Designing a minibinder against a ferredoxin oxidoreductase subunit

Let's begin with a proline. It sits in a loop of our target, between a cysteine and a valine, offering a nonpolar ring to pack against and a backbone carbonyl to accept a hydrogen bond. The target is the delta subunit of 2-oxoglutarate ferredoxin oxidoreductase from Actinomycetes, and the binder has 94 residues. All structures and binding outcomes here are computational predictions, not experimental measurements.

Here is the target: MTMATIRSTGTVVIDVDACKGCDLCVAACPVDVLVMTTDEVNVRGYPYPQLLPGCVGCKACSQICPDFVFQVYRFETPVEHEVSDPPPESSLESSEGVQ

And here is the starting binder: GNYKKKIKKRAKELKKKLDKLAKKVELYDDDEDYYYEIMVKAMKRVLKYIERLVDDDDFNDRAGDDDDDGDDYSAETQLNRLENMIEILEEDVN

Here is the predicted structure of the unmutated complex.
Amino acid sequence: MTMATIRSTGTVVIDVDACKGCDLCVAACPVDVLVMTTDEVNVRGYPYPQLLPGCVGCKACSQICPDFVFQVYRFETPVEHEVSDPPPESSLESSEGVQ
Amino acid sequence: GNYKKKIKKRAKELKKKLDKLAKKVELYDDDEDYYYEIMVKAMKRVLKYIERLVDDDDFNDRAGDDDDDGDDYSAETQLNRLENMIEILEEDVN
């Protein structure tokens, strides 16, 4: 059993129903904490981003998103998350963002 | 066409600006240098994404098929957004 701690120094609020599924935010995220849904779509019929632990509040996703899906916040005190079997920092095949 | 050539030329110009910005960011020694470095990393990723858009015609068809907003997802529009991101950070570090 492998346990790890991931720290978030920020977070994003995601306007799921504004998203048109363009993947730009996933590409832009420098810490790879955004993944598009694979088995779910929003009310427009598009996949949408989901947030994983590790956000740093850098605002790249909000600055690049053409649909204003993201509001970005930075925490004064980091939030720690315990995760079992965390993925490698390389997330080439991360299609799992549900739940 | 001329569109691909125009976009590739502009992407090359933005890469040069971004490389210069990355060097300036490395000179900062305060709490903000972490976020400057992270933003430069994000900008480099966005540029790579845009270059992929230009080289992969099918890639452009994935977003906005029903979209009335015109070119919101085009490679040129994304270069404009990237340039604006770079300029915002340049103002902070200069």

That proline is the target's Pro30. The binder's second helix runs past it, from Tyr34 to Tyr49, while a binder loop reaches toward the target's Lys20 and Cys22 and the fourth helix lies against the target's Ile64. We compare each mutant with the parent sequence, meaning the best design so far.

M39I/R45Y/D66V/D72L is likely a large setback. The model cannot place this mutant reliably, so we have only the old contacts. The binder's Arg45 forms a salt bridge with the target's Asp32 and hydrogen bonds to the backbone of its Ala27 and Cys29. Tyrosine cannot reproduce that network, a plausible cause, though three other mutations come with it.

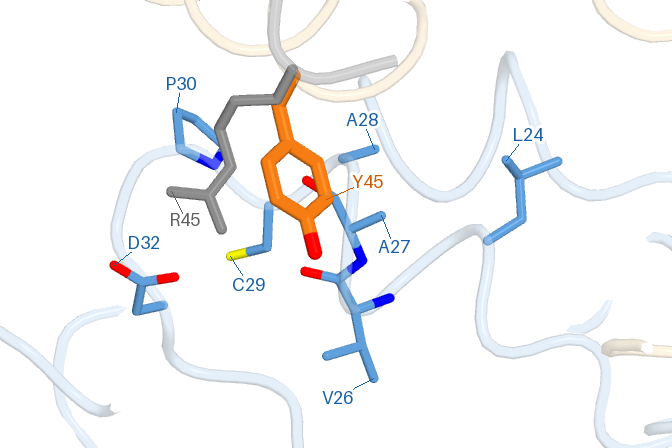
R45Y overlaid on the parent's pose near the target's Ala27, Cys29 and Asp32, with the old side chain gray, the new one orange and target residues blue. These views use one predicted model apiece and draw its polar contacts as dashes; some don't hold up in repeat predictions, and the text doesn't count them.

If A42N/R62E/D67E/R81H is made, the binder is predicted to bind far worse, with no dependable pose. In the parent, Ala42 rests on the target's Pro30, and Arg81 lies along the target's Ile64 and Pro66. Asparagine may crowd the first spot, and histidine may fall short at the second.

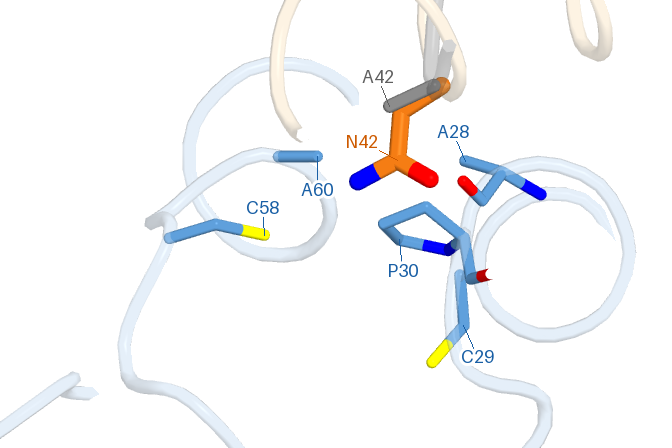
A42N overlaid on the parent's pose, near the target's Ala28 and Pro30.

Probably, A42Q/V46M/Y49N/D66E leaves the binder holding the target much less tightly. No clear pose emerges. Three of these mutations fall on successive turns of the second helix, where the parent covers the target's Pro30, Ala28, Ile64, Leu24 and Ala27. Two small side chains grow and an aromatic ring disappears, which could spoil a close nonpolar fit.

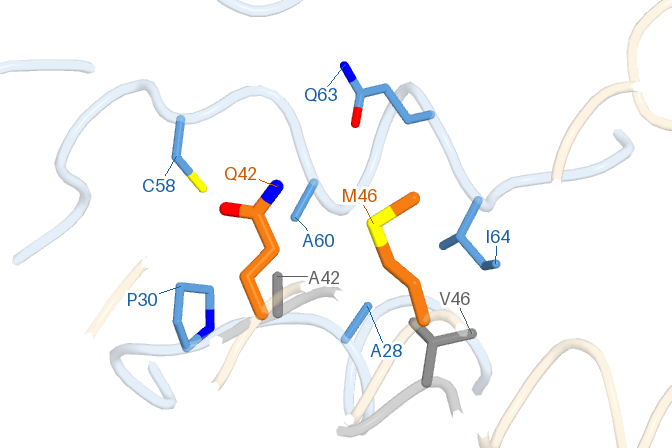
A42Q and V46M, with the target's Ala28, Pro30 and Ile64.

As a variant of the parent sequence, R45Y/V46F is a much weaker binder in the model, and its placement is uncertain. It gives up the arginine's polar network and puts a ring where valine fits against the target's Ala28 and Ile64. Either change could be responsible.

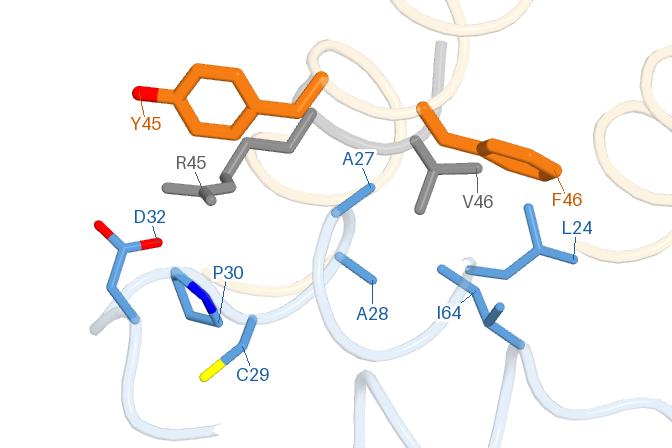
R45Y and V46F, with the target's Ala28, Asp32 and Ile64.

What R45H/Y49E does to predicted binding is weaken it. The binder's His45 hydrogen bonds to the backbone of the target's Ala27 and Ala28, but the salt bridge is gone. The binder's Glu49 touches the target's Ala27 and Ile64, leaving Leu24. The whole pose shifts, and the binder's Ile38 slides off Pro30. Histidine seems only a partial substitute for arginine, and a carboxylate is an awkward neighbor for nonpolar groups.

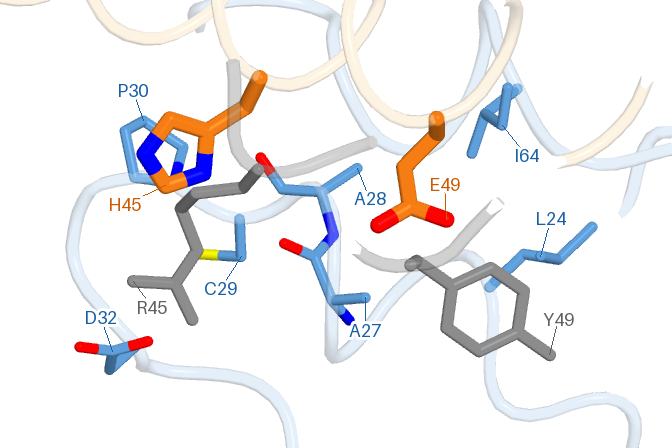
R45H and Y49E, with the target's Leu24, Ala27, Ala28 and Asp32.

A42Y/Y49F is likely a major setback, and the model finds no convincing pose. Phenylalanine keeps the ring that lies on the target's Leu24 and Ala27, so I suspect the new tyrosine, a big side chain where only a methyl group meets the target's Pro30.

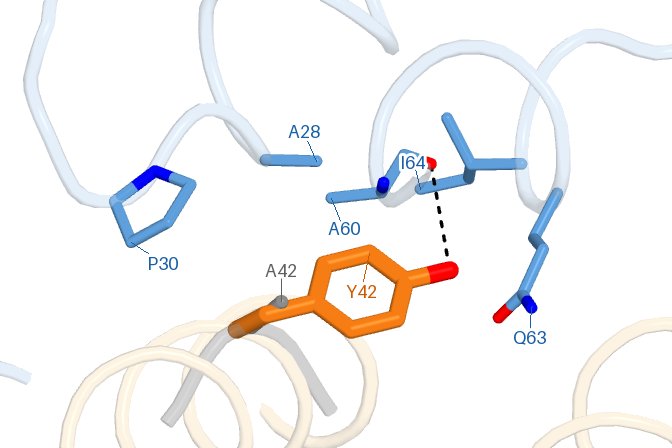
A42Y, with the target's Ala28, Pro30 and Ala60.

If A63V/D66W/Q78I/L82R is made, we expect the binder to bind far worse. Its position is unresolved. In the parent, Gln78 lies against the target's Leu24, and Leu82 just grazes the target's Ile64. A charge beside that nonpolar patch may be costly, but we cannot separate the four mutations.

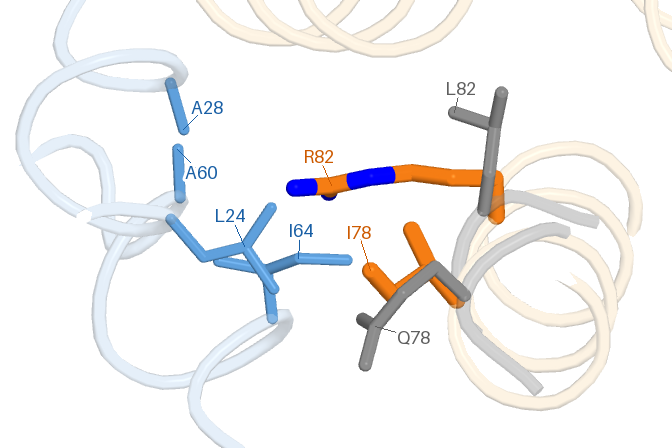
Q78I and L82R overlaid on the parent's pose, near the target's Leu24 and Ile64.

Probably, Y35A/D67E leaves the binder holding on about as tightly. The binder's Tyr35 hydrogen bonds to the backbone of the target's Val56 and packs against its Cys58 and Arg74; alanine keeps none of this. Binder position 67 has no steady contact either way. Apparently a well-connected residue can be dispensable. We keep the parent.

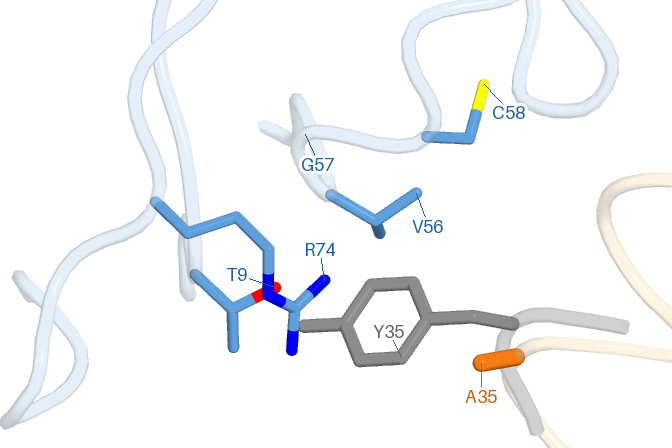
Y35A, with the target's Val56, Cys58 and Arg74.

As a variant of the parent sequence, K48R is predicted to be about equally effective. One positive side chain replaces another on the second helix, and neither engages the target. The parent stays.

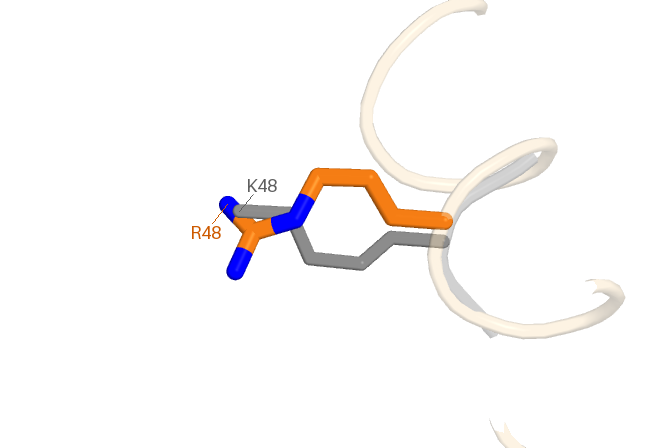
K48R, with no target residue close enough to draw.

What T77M does to computed binding is strengthen it. Neither residue makes a lasting target contact in this comparison, so the contacts do not explain the gain. Methionine favors helices more than threonine does and may steady the fourth helix. This mutant becomes the parent sequence.

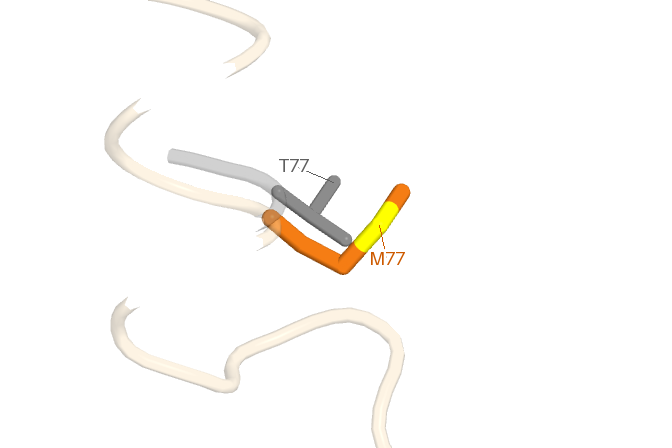
T77M, with no target residue near enough to show.

G64H/D66F is likely a wash. Both mutations are in the binder's third helix. His64 stays clear of the target, while Phe66 gains packing on the target's Lys20 and Cys22. The added contact brings no evident benefit, and we keep neither mutation.

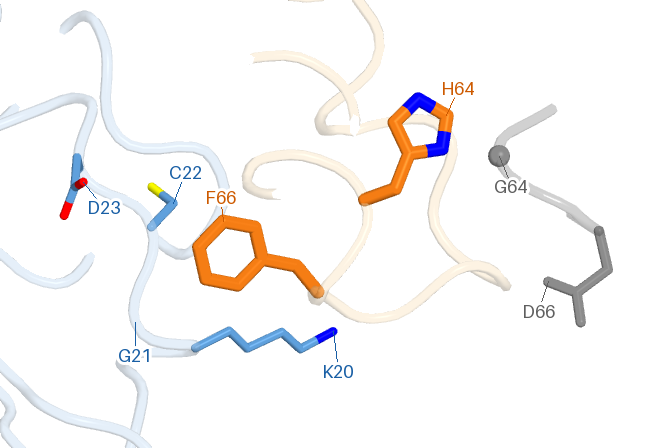
D66F and G64H near the target's Lys20 and Cys22, with the parent overlaid on the new pose.

If Y35H/A42Q is made, the binder should bind far worse, according to the model, which settles on no pose. Since losing the binder's Tyr35 was tolerated earlier, suspicion falls on position 42. Every larger residue we have seen there accompanies a large predicted loss, suggesting that the helix sits too close to the target for extra bulk.

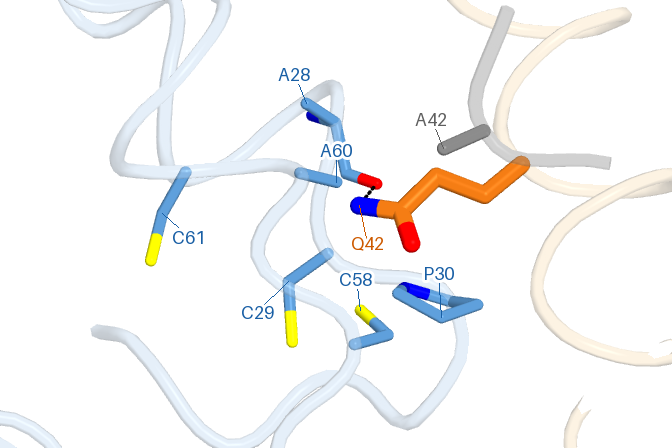
A42Q, with the target's Ala28, Pro30 and Cys58.

Probably, E32R/Y73K/L82I/I88V leaves the binder gripping far less tightly, with no trustworthy pose. Three of the original residues only brush the target. The exception is the binder's Tyr73, which packs on the target's Lys20, Cys22 and Pro66 and hydrogen bonds to its Asp67. Losing that ring is my leading guess.

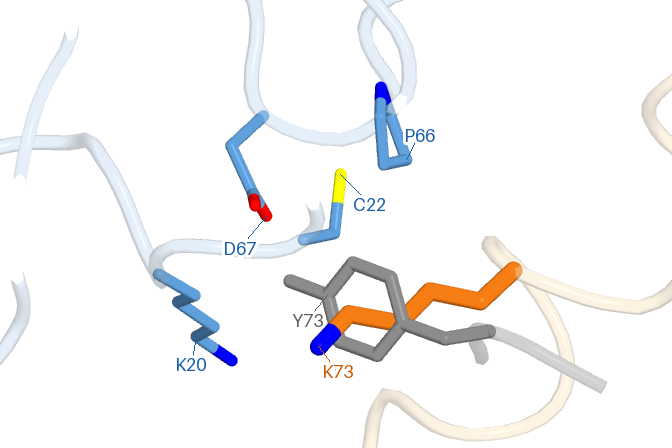
Y73K, with the target's Lys20, Cys22, Pro66 and Asp67.

As a variant of the parent sequence, I38M/M39L/K48R/D69R is predicted to be a stronger binder. The binder's Met38 keeps the target's Pro30 but lets go of Val56 and Cys58, and its Leu39 preserves packing on Cys58 and Ala60. In the binder loop, Asp69 has no steady contact in this parent, whereas Arg69 hydrogen bonds to the backbone of the target's Lys20 and Gly21 and packs on Lys20 and Cys22. The binder's Tyr34 also picks up the target's Val56, and its Asp68 bonds to the target's Tyr46. Arginine's reach toward the backbone is an attractive explanation, but only K48R has been tested alone, to little effect. All four carry forward.

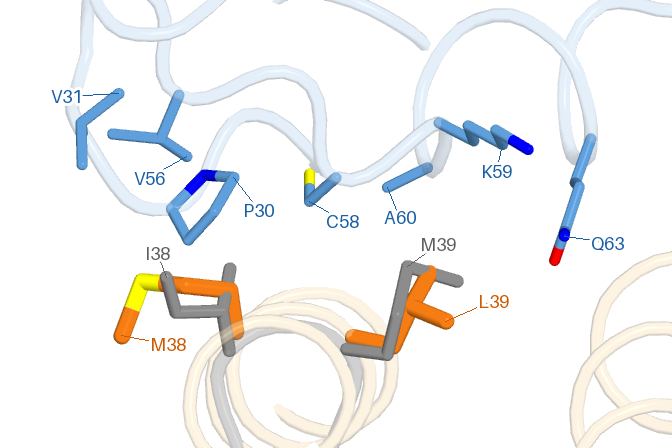
I38M and M39L, with the target's Pro30, Val56, Cys58 and Ala60.

What M38L/L82M does to modelled binding is weaken it. The binder's Leu38 adds the target's Cys58 to Pro30, and its Met82 settles onto the target's Ile64. Elsewhere, though, the binder's Tyr34 loses Val56 and its Met85 loses Ala60. Local gains may come at the expense of the wider fit.

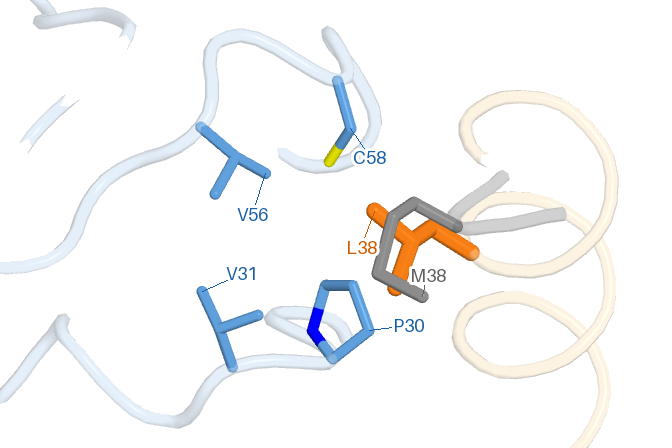
M38L, with the target's Pro30, Val56 and Cys58.

K44Y/L53R is likely an improvement. Neither position on the second helix holds a target contact, before or after. The binder's Ala42 shifts from the target's Pro30 to Ala28, and its Asp68 loses the bond to the target's Tyr46, but this offers no clear reason for the gain. Both mutations join the parent sequence.

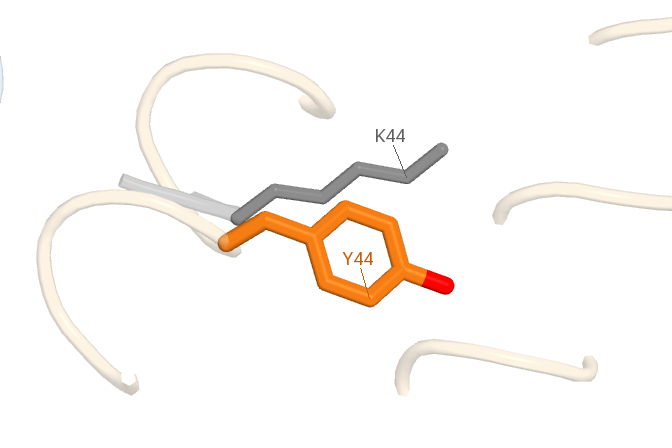
K44Y, with no target residue within drawing range.

If M38I/L39V/Q78N/R81Y is made, the binder is expected to bind much worse. The binder's Ile38 lacks the contact with the target's Pro30, and its Val39 trades the target's Ala60 for Gln63. Its Asn78 still touches Leu24. Its Tyr81 packs broadly and keeps arginine's hydrogen bond to the target's Ile64 backbone, but drops the one to Gln63. Several small losses may be adding up across both helices.

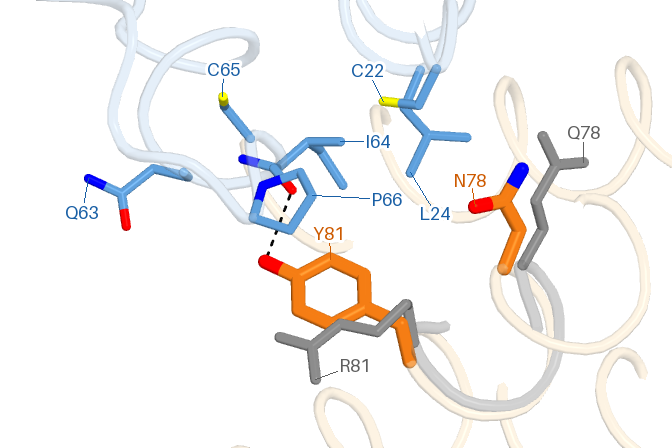
R81Y and Q78N near the target's Leu24, Gln63 and Ile64, with the parent overlaid on the new pose.

Probably, G64H alone leaves the binder holding the target just as tightly. Neither glycine nor histidine has a steady target contact from here, so the parent stands.

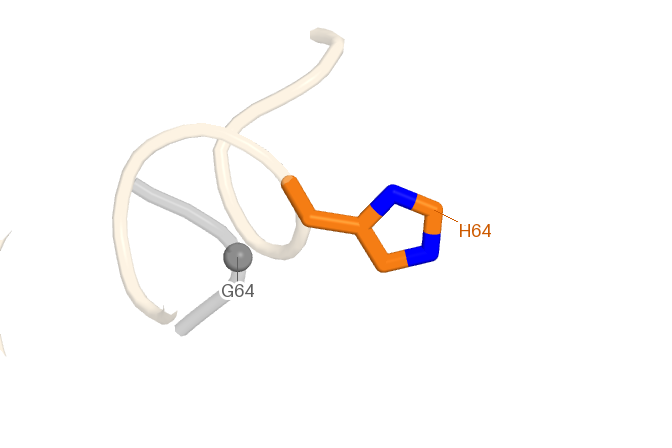
G64H, with the parent overlaid on the new pose and no target residue close enough to draw.

As a variant of the parent sequence, K41D/V46A/M77Q/L82F is predicted to be a far weaker binder. The binder's Asp41 cannot donate lysine's hydrogen bond to the target's Pro30 backbone, and its Ala46 hardly reaches the target's Ala28 and Ile64. The binder's Met77 now packs on the target's Pro66 in the parent, and glutamine gives that up. The binder's Phe82 gains Ile64, but Arg45 and Arg81 each lose a backbone hydrogen bond. The interface seems to loosen in several places.

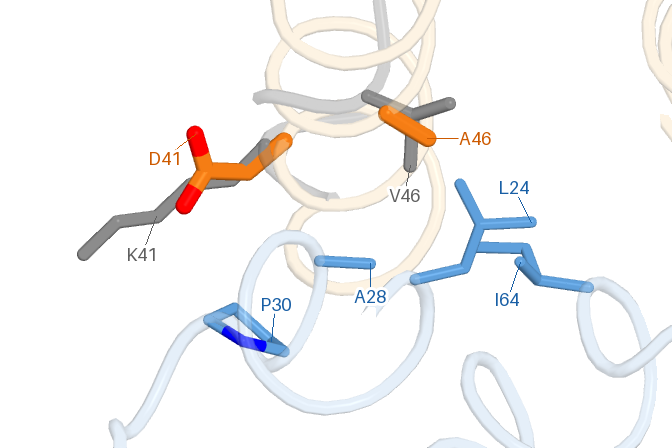
V46A and K41D, with the target's Ala28, Pro30 and Ile64.

The best design, then, carries I38M/M39L/K44Y/K48R/L53R/D69R/T77M. Its modelled interface is confident, and it is predicted to bind far better than the start.

Here is its sequence: GNYKKKIKKRAKELKKKLDKLAKKVELYDDDEDYYYEMLVKAMYRVLRYIERRVDDDDFNDRAGDDDDRGDDYSAEMQLNRLENMIEILEEDVN

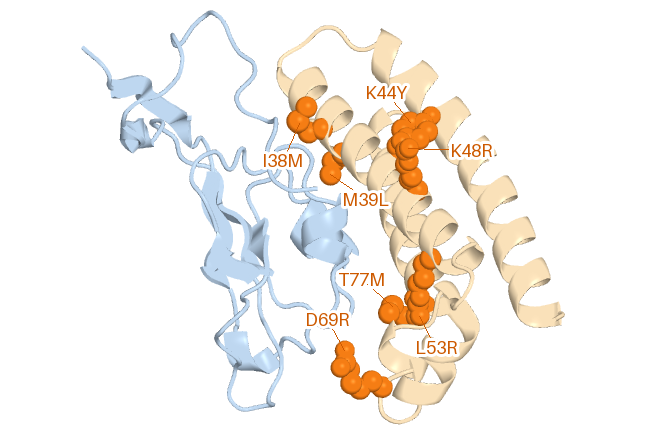
The final complex, with the target pale blue, the binder pale orange and the mutated side chains as orange spheres.

So what does this target want? The predictions favor long, positive hydrogen-bond donors facing its backbone: the binder's Lys41 at the target's Pro30, Arg45 at Ala27 and Cys29 with a salt bridge to Asp32, and Arg81 at Gln63 and Ile64. Between these they favor closely fitted nonpolar side chains, with the binder's Ala42 and Val46 over the target's Ala28 and Ile64, Met38 on Pro30, and Leu39 and Met85 on Ala60. Around the rim they favor the binder's Tyr49 on the target's Leu24, Tyr73 on Lys20 and Cys22, and Met77 near Pro66. Arg69 in the binder loop belongs to a favorable set, though its partner ends up being the target's Tyr46.

Most of this is inferred from mutations made together. With that caution, the predictions argue against enlarging binder position 42, resizing 46, or replacing Arg45 or Leu82, while positions 35, 48 and 64 look more forgiving.